# Designing a minibinder against an MraZ domain-containing protein

A phenylalanine on one of the target's helices marked this binding site, part of a hydrophobic patch bordered by lysines, arginines and polar loops. The target was an MraZ domain-containing protein from Phycisphaerae, and the binder was a 79-residue miniprotein with four helices. All structures and outcomes here were computed, and none was measured in an experiment.

Target sequence: MKFFGEVANQPVDPKGRLTIPKQFRAGLEEESQIFLHKYQLEVLRLVPFSTLKKEAKKYKKRAKARHLAREEFFRTFTPVTLDSQGRLLIPGVLRESYVSGDKVFVSGLGDYIKLYFNTSVEEIPDGKEHLDQIDSSA

Starting design: MTPEEKRERAARLLAAMDRDQAEFEAASRRDRDGAEDRAGRRFQEHLFEFLELFDEEELAQISDEEIRELRARARRLEQ

A model of the two together, with the target as the first chain:
Amino acid sequence: MKFFGEVANQPVDPKGRLTIPKQFRAGLEEESQIFLHKYQLEVLRLVPFSTLKKEAKKYKKRAKARHLAREEFFRTFTPVTLDSQGRLLIPGVLRESYVSGDKVFVSGLGDYIKLYFNTSVEEIPDGKEHLDQIDSSA
Amino acid sequence: MTPEEKRERAARLLAAMDRDQAEFEAASRRDRDGAEDRAGRRFQEHLFEFLELFDEEELAQISDEEIRELRARARRLEQ
């Protein structure tokens, strides 16, 4: 697990570009591919390929048992690139539905990152902070 | 399919995904009608095919280093 800590009030520019906090960049840069994932209204996940492979494995088993179309899982992921300044662009297909306002709350959850665009939503996993994120290295 | 044939097809799928992503990102910057959506769908289809190429045990064993090696192989094959 490689993403820990939280950064509030990270700015998002009008075109949907945001800077990823420095503590998360190395873990993303070492991955062969990273994705944005449609998680919830105004919440995206930033998911490395290593995590996607684990989740795809779980989904393949569930979809097979329930005779679901497996390709639907992958339709919730879009590719994204971290530029040399640690920034990423939220694709146009996601901006209207997920980007609200000019701030993002960035939370590391071990194997992936959550991007909360509704900062009035205090859905920080406070129950998990006592175990995994008591470490002051945020 | 032999392990070598899987590696070869995997390399070609990764190259296709890289092209799809480049087109997706270019279309996203230009905000052209439907081009972003089409490139995104092609990327997702190639990603699906790549992940379906491997059974569950094989998929768990593919490292990021192996992915980078397959990408390097694909680039040499295109020369």
């Amino acid at each position: 697990m490689k993403f820990f800590g939280e950064v509030a009030n990270q700015p998002v520019d009008p075109k949907g570009r945001l800077t990823i906090p420095k503590q998360f960049r190395a873990g993303l840069e070492e991955e062969s591919q990273i994705f944005l994932h449609k998680y919830q209204l105004e919440v995206l996940r930033l998911v490395p390929f290593s995590t996607l492979k684990k989740e795809a494995k779980k989904y393949k088993k569930r979809a097979k048992a329930r005779h679901l179309a497996r390709e639907e899982f992958f339709r919730t992921f879009t590719p994204v690139t971290l530029d040399s300044q640690g920034r990423l662009l939220i694709p146009g297909v996601l901006r209207e539905s997920y980007v609200s306002g000019d701030k993002v709350f960035v939370s590391g959850l071990g194997d992936y990152i959550k991007l909360y665009f509704n900062t009035s939503v205090e859905e920080i996993p406070d129950g998990k902070e006592h175990l995994d994120q008591i470490d002051s290295s945020a | 399919m032999t392990p070598e044939e899987k590696r070869e097809r995997a390399a070609r799928l990764l190259a296709a995904m890289d092209r799809d992503q480049a087109e997706f990102e270019a279309a996203s910057r230009r905000d052209r009608d439907g081009a972003e959506d089409r490139a995104g769908r092609r990327f997702q289809e190639h990603l699906f095919e790549f992940l379906e190429l491997f059974d569950e045990e094989e998929l768990a064993q593919i490292s990021d280093e192996e992915i980078r090696e397959l990408r390097a192989r694909a680039r040499r094959l295109e020369q």

Each candidate was made from the best design so far and compared with it. Mutations were always in the binder and came in pairs, so neither could be judged alone.

## Leu47 to Asn, Leu59 to Ala

Leu47, on the binder's second helix, lay against target Phe35, Phe49, Leu52 and Phe74, while Leu59, on the third, touched target Lys53. The pair was predicted to diminish binding sharply. No reliable pose emerged, perhaps because an amide suits such oily surroundings poorly.

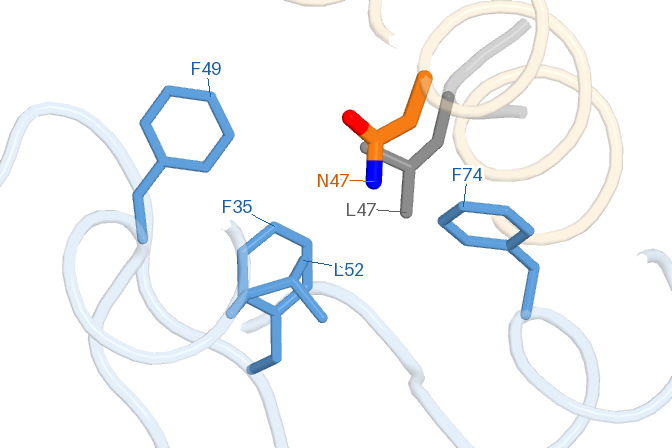
Leu47 to Asn beside target Phe35, Phe49, Leu52 and Phe74, with the old side chain gray, the new one orange and target residues blue. These views use one predicted model apiece and draw its polar contacts as dashes; only those that persist from model to model count as bonds in the text.

## Gln21 to Asn, Phe48 to Met

Gln21, on the first helix, hydrogen-bonded to target Gln33 and Thr81. Phe48 rested on target Arg70 and Phe74. This candidate was expected to be a far weaker binder, and its placement was uncertain. The shorter Asn may have fallen short of its partners.

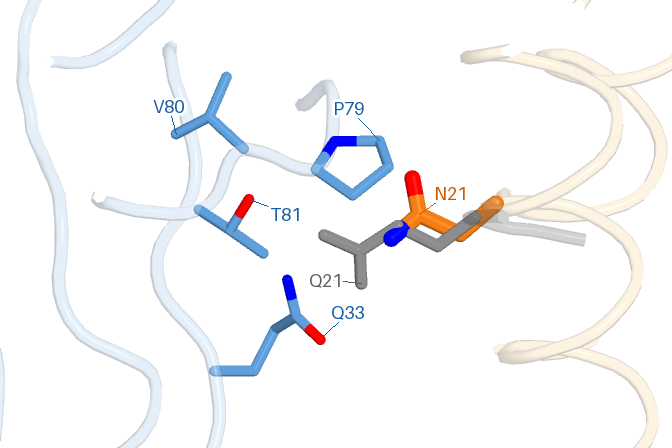
Gln21 to Asn near target Gln33, Pro79 and Thr81.

## Leu51 to Lys, Arg68 to Met

Leu51 contacted target Phe49 and Phe74, and Arg68, on the fourth helix, bonded to the backbone of target Glu30. Predicted binding diminished greatly. The model found no dependable arrangement, possibly because Lys brought charge into the aromatic patch while Met could not donate the hydrogen bond.

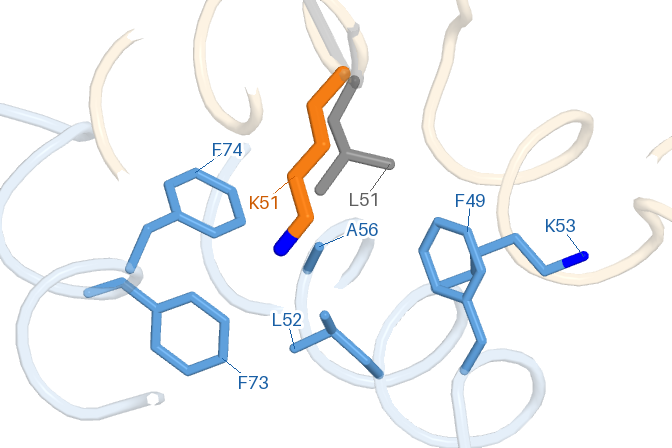
Leu51 to Lys, laid onto the earlier design's pose, near target Phe49 and Phe74.

## Phe24 to Arg, Glu25 to Gly

On the first helix, Phe24 covered target Thr78, Pro79, Pro91 and Val93, and Glu25 hydrogen-bonded to target Thr81. A much weaker binder was expected, with no trustworthy pose. Arg probably matched this largely nonpolar surface badly, and Gly tends to loosen helices.

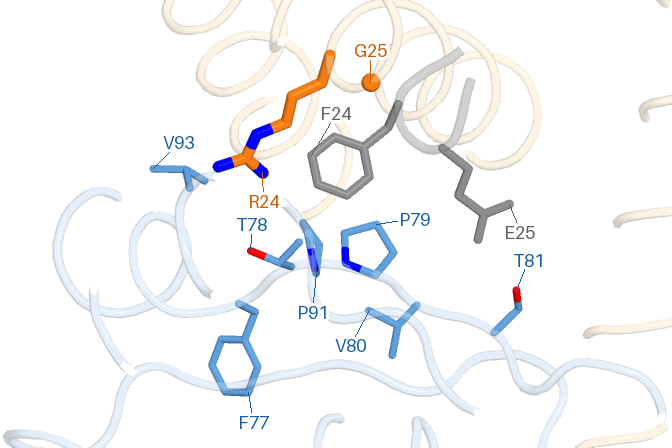
Phe24 to Arg and Glu25 to Gly near target Pro79, Thr81, Pro91 and Val93.

## Leu47 to Glu, Glu52 to Arg

Leu47 sat in the hydrophobic patch, and Glu52 formed a salt bridge with target Lys60. These mutations were predicted to diminish binding severely, leaving the docking unresolved. Burying a carboxylate and facing a lysine with another positive charge could both have been costly.

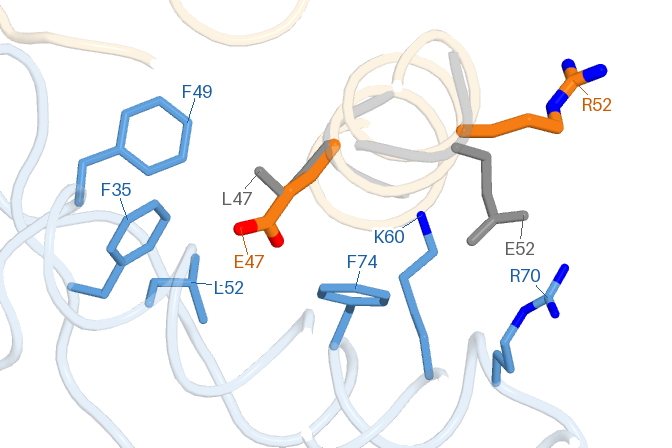
Leu47 to Glu and Glu52 to Arg, laid onto the earlier design's pose, near target Phe35, Lys60 and Phe74.

## Glu56 to Asp, Asp64 to Asn

Glu56, on the third helix, touched target Lys57 and Lys61. Asp64, on the fourth, bonded to target Ser32 but lay near the like charge of target Glu31. The pair was predicted to boost binding and became the best design so far. Asp56 formed a salt bridge with target Lys60, and Asn64 kept the serine bonds while adding one to Glu31. Replacing repulsion with a hydrogen bond plausibly helped.

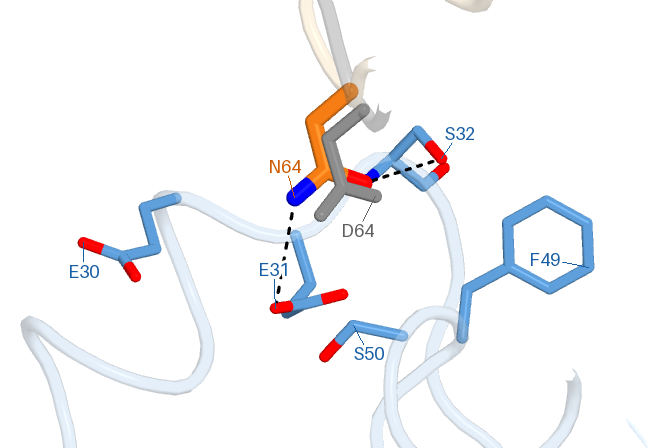
Asp64 to Asn beside target Glu30, Glu31 and Ser32.

## Gln21 to Asp, Glu36 to Ile

Gln21 linked target Gln33 and Thr81, while Glu36, on the second helix, bonded to the backbone of target Gly92 and Val93. The result was expected to be a far weaker binder. No convincing complex formed. Asp may have lacked reach, and an Ile side chain cannot accept hydrogen bonds.

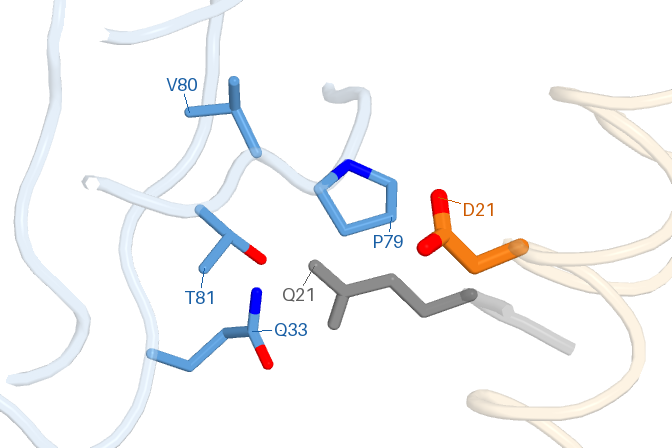
Gln21 to Asp near target Gln33, Pro79 and Thr81.

## Phe48 to Met, Leu51 to Phe

Phe48 now met target Arg70, Glu71 and Phe74, and Leu51 met target Phe49 and Phe74. This candidate was expected to be a stronger binder and was carried forward. Met48 kept the same partners, while Phe51 also reached target Leu52, Lys53 and Ala56, probably filling the patch more fully. Met48's presence here suggested that Asn21 had been the larger problem in their earlier pairing.

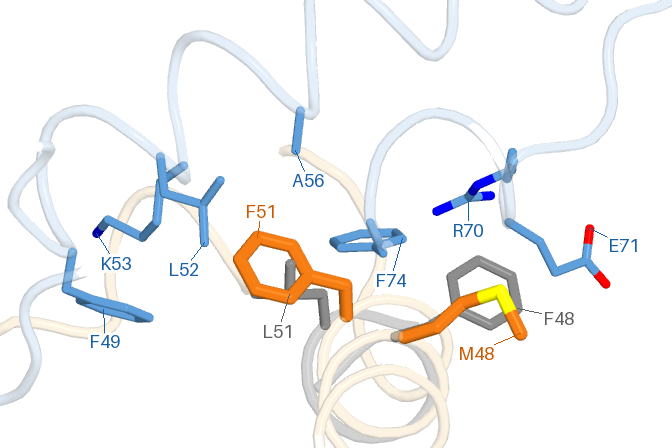
Leu51 to Phe and Phe48 to Met among target Phe49, Leu52, Ala56, Arg70 and Phe74.

## Leu47 to Val, Phe51 to Tyr

Leu47 touched target Phe35, Leu52 and Phe74, next to Phe51 in the same patch. The mutations were predicted to diminish binding greatly. Val47 retained only Phe74, and Tyr51 lost target Ala56. Val was probably too short, and the new hydroxyl may have been hard to accommodate.

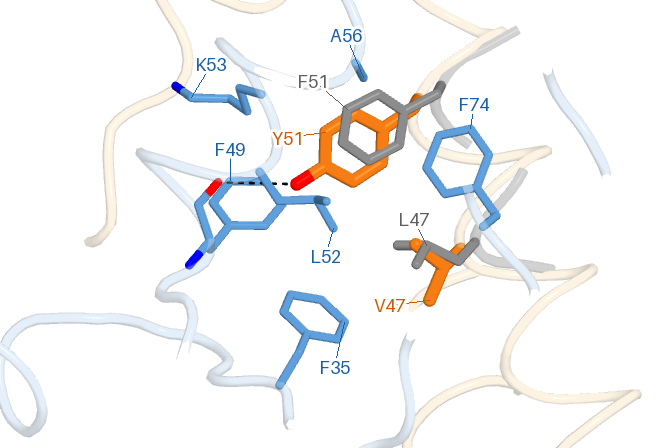
Phe51 to Tyr and Leu47 to Val near target Phe35, Phe49, Ala56 and Phe74.

## Asn64 to Leu, Ile67 to Leu

Asn64 bonded to target Glu31 and Ser32, and nearby Ile67 leaned on target Ser32 and Phe49. A weaker binder was expected. Leu67 preserved its contacts, but Leu64 merely rested against Glu31, suggesting that this loop favored a polar partner.

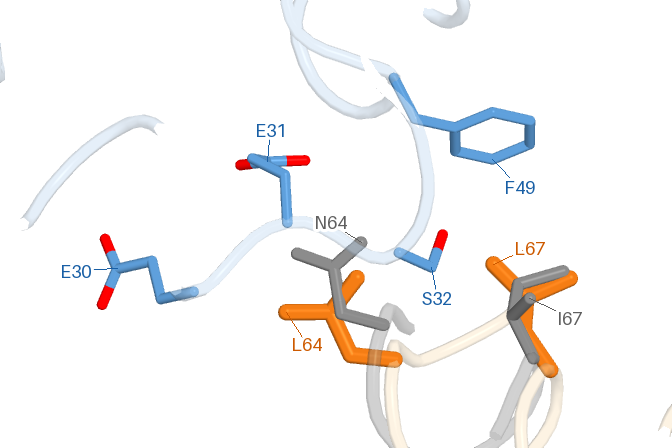
Asn64 to Leu and Ile67 to Leu near target Glu31, Ser32 and Phe49.

## Ser28 to Asp, Glu36 to Trp

Ser28, on the first helix, bonded to the backbone of target Gly92, and Glu36 to that of Gly92 and Val93. Binding was predicted to diminish. Asp28 kept its bond, whereas Trp36 only lay against Val93. Bulk apparently could not replace the carboxylate's backbone bonds.

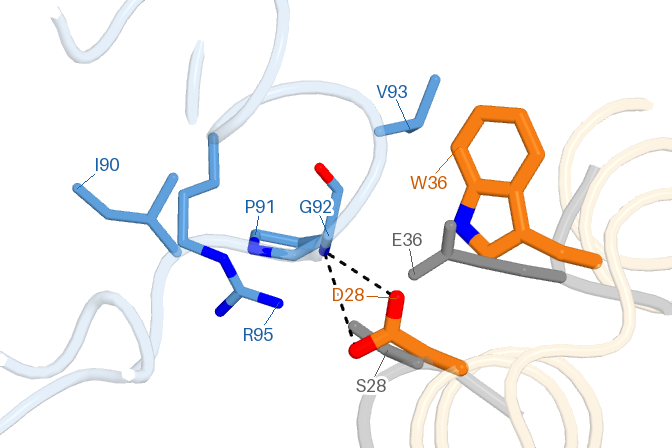
Ser28 to Asp and Glu36 to Trp near target Pro91, Gly92 and Val93.

## Glu25 to Phe, Phe51 to Ile

Glu25 bonded to target Thr81, while Phe51 spanned the patch from target Phe49 to Phe74. Predicted binding was essentially unchanged, and the pair was not kept. Phe25 spread over target Pro79, Val80 and Thr81, while Ile51 gave up target Lys53 and Ala56. Gains and losses may have canceled.

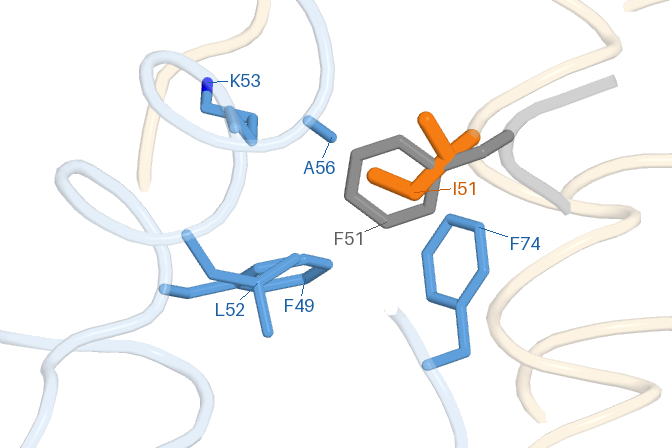
Phe51 to Ile near target Phe49, Lys53, Ala56 and Phe74.

## Phe24 to Pro, Glu25 to Val

Phe24 covered the surface around target Pro79 and Pro91, beside Glu25's bond to target Thr81. This candidate was expected to be a much weaker binder. Neither new residue held a lasting contact, and the binder's Gln21, Ser28 and Glu36 lost interactions too. Proline probably distorted the first helix.

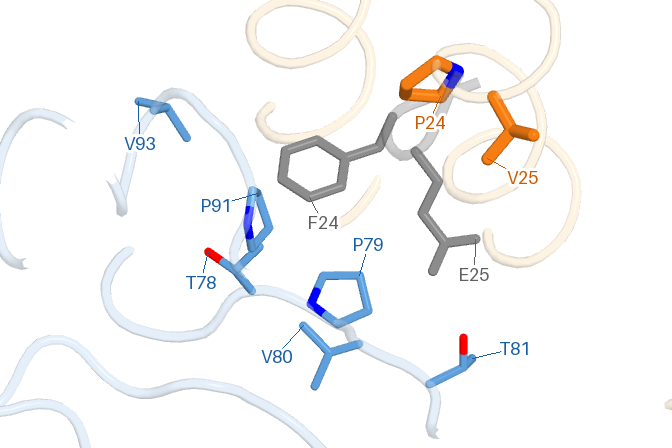
Phe24 to Pro and Glu25 to Val near target Pro79, Thr81, Pro91 and Val93.

## Asp33 to Leu, Ala60 to Asp

Asp33, on the second helix, had no persistent target contact. Ala60, on the third, bonded through its backbone to target Lys53. Together the mutations were predicted to boost binding, giving a new best design so far. Leu33 settled on target Gly92 and Val93, Asp60 added a salt bridge to target Lys57, and the binder's Asp31 paired with target Arg95. Added nonpolar contact and matched charges may both have contributed.

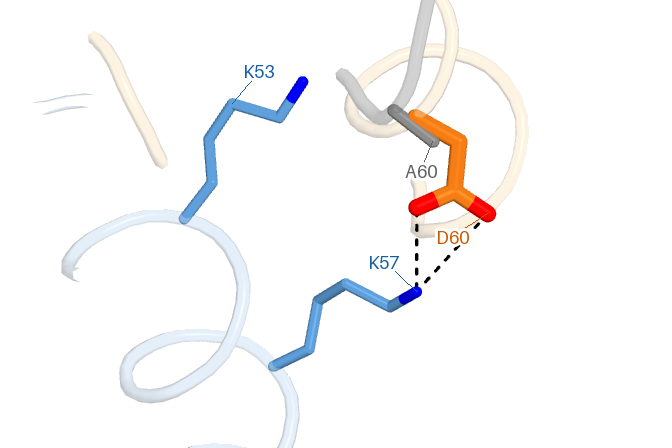
Ala60 to Asp beside target Lys53 and Lys57.

## Phe50 to Met, Leu59 to Glu

Phe50 only grazed target Phe49. Leu59 lay along target Lys53 and Lys57, with a backbone bond to the former. The expected result was a weaker binder. Both replacements lacked stable contacts, and the binder's Asp56 lost its salt bridge. Leucine may have braced this region against the lysines' hydrocarbon stems.

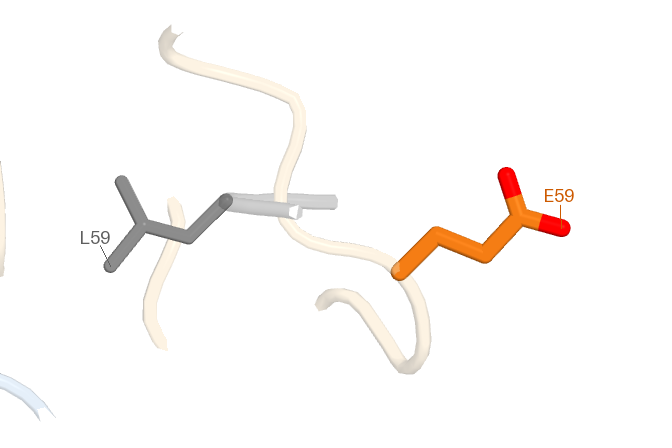
Leu59 to Glu, with the old binder laid onto the new pose and no target residue close enough to draw.

## Met48 to Ala, Ile67 to Val

Met48 touched target Arg70, Glu71 and Phe74, and Ile67 touched target Ser32 and Phe49. Binding was predicted to stay about the same, so the best design so far stood. Ala48 retained only Phe74, while Val67 kept its partners. Neither position seemed to need its full bulk.

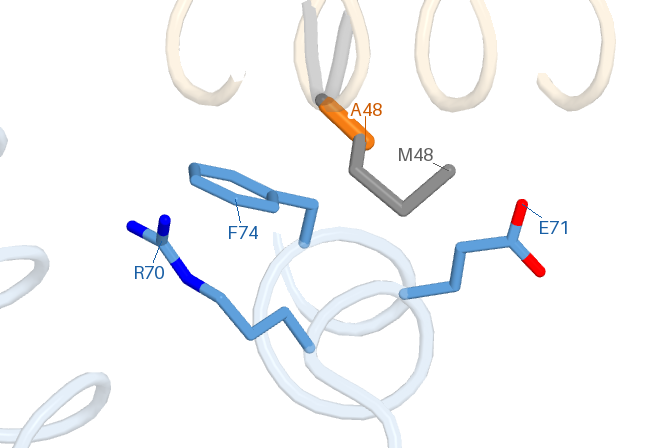
Met48 to Ala near target Arg70, Glu71 and Phe74.

## Phe43 to Leu, Asp60 to Glu

Phe43, on the second helix, bridged target Phe35 and Pro79, and Asp60 paired with target Lys57. A far weaker binder was expected. Leu43 lost Phe35 and Glu60 lost the salt bridge, suggesting that shape and length mattered even when hydrophobicity and charge were conserved.

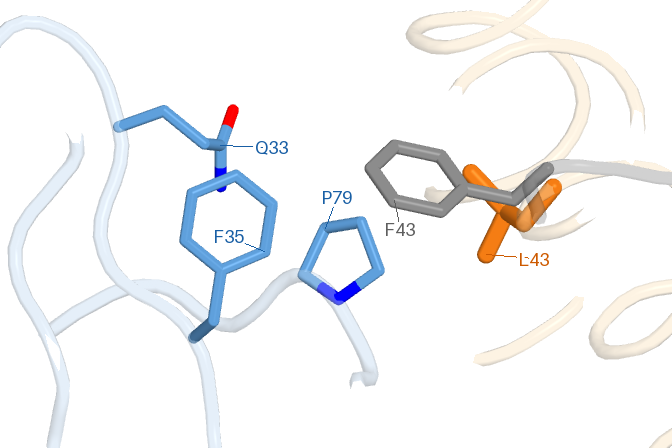
Phe43 to Leu near target Gln33, Phe35 and Pro79.

## Gln21 to Lys, Leu47 to Met

Gln21 bonded to target Gln33 and Thr81, and Leu47 contacted target Phe35, Leu52 and Phe74. The pair was predicted to leave binding much as it was and was not adopted. Lys21 still bonded to Thr81, and Met47 still reached both phenylalanines. Each apparently offered enough length and suitable chemistry.

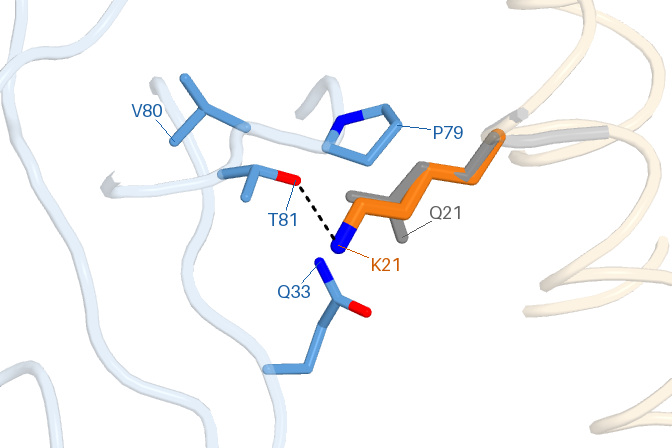
Gln21 to Lys near target Gln33, Pro79 and Thr81.

## Gln44 to Met, Arg68 to Lys

Gln44, on the second helix, bonded to the backbone of target Arg75 and Phe77, as Arg68 did to target Glu30. The mutations were predicted to diminish binding. Lys68 kept its bond, but Met44 offered only nonpolar contact with target Phe74 and Phe77, making the lost amide the likelier cause.

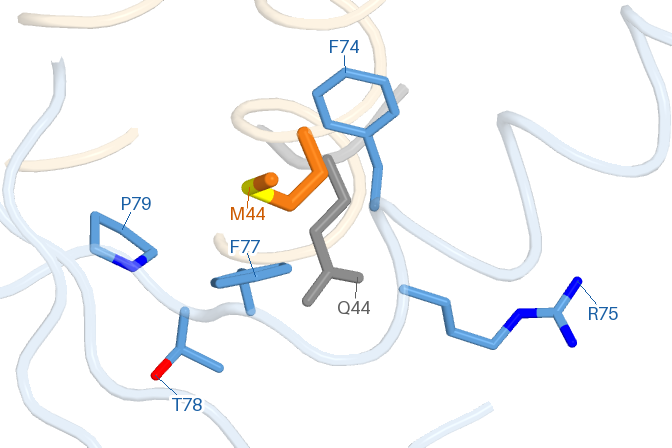
Gln44 to Met near target Phe74, Arg75 and Phe77.

## The final design and the target's preferences

The best design overall carried Asp33 to Leu, Phe48 to Met, Leu51 to Phe, Glu56 to Asp, Ala60 to Asp and Asp64 to Asn. It was expected to be a far stronger binder than the start, with a confidently modelled interface.

Final design: MTPEEKRERAARLLAAMDRDQAEFEAASRRDRLGAEDRAGRRFQEHLMEFFELFDDEELDQISNEEIRELRARARRLEQ

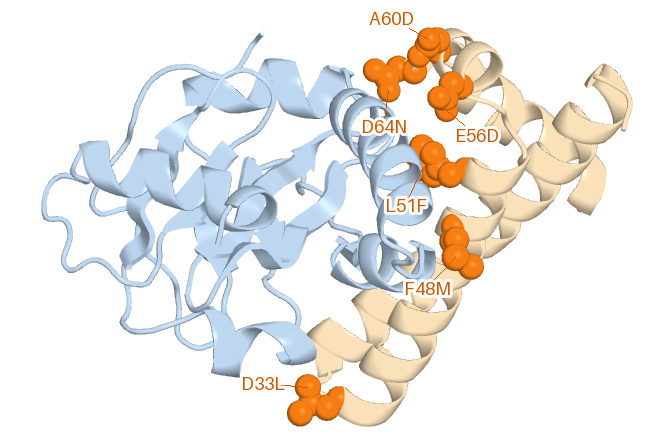
The whole final complex, with the target pale blue, the binder pale orange and side chains differing from the start as orange spheres.

The predictions favored a hydrophobic center of binder Phe43, Leu47 and Phe51 against target Phe35, Phe49 and Phe74. Met at 47 and Ile at 51 appeared tolerable, and positions 48 and 67 accepted smaller residues. Binder Phe24 and Leu33 covered the surface around target Pro91 and Val93, while Leu59 lay along the target's lysines.

At the rim, the predictions favored a long polar residue at binder position 21, Glu36 and Gln44 for bonding to the target's backbone, neutral Asn64 beside target Glu31, and Asp56 and Asp60 facing target Lys60 and Lys57. Although paired mutations left individual effects uncertain, the predictions argued against charged, polar or undersized residues in the center, proline or glycine at the first helix's contact face, and nonpolar replacements for the hydrogen bonds at positions 36, 44 and 64.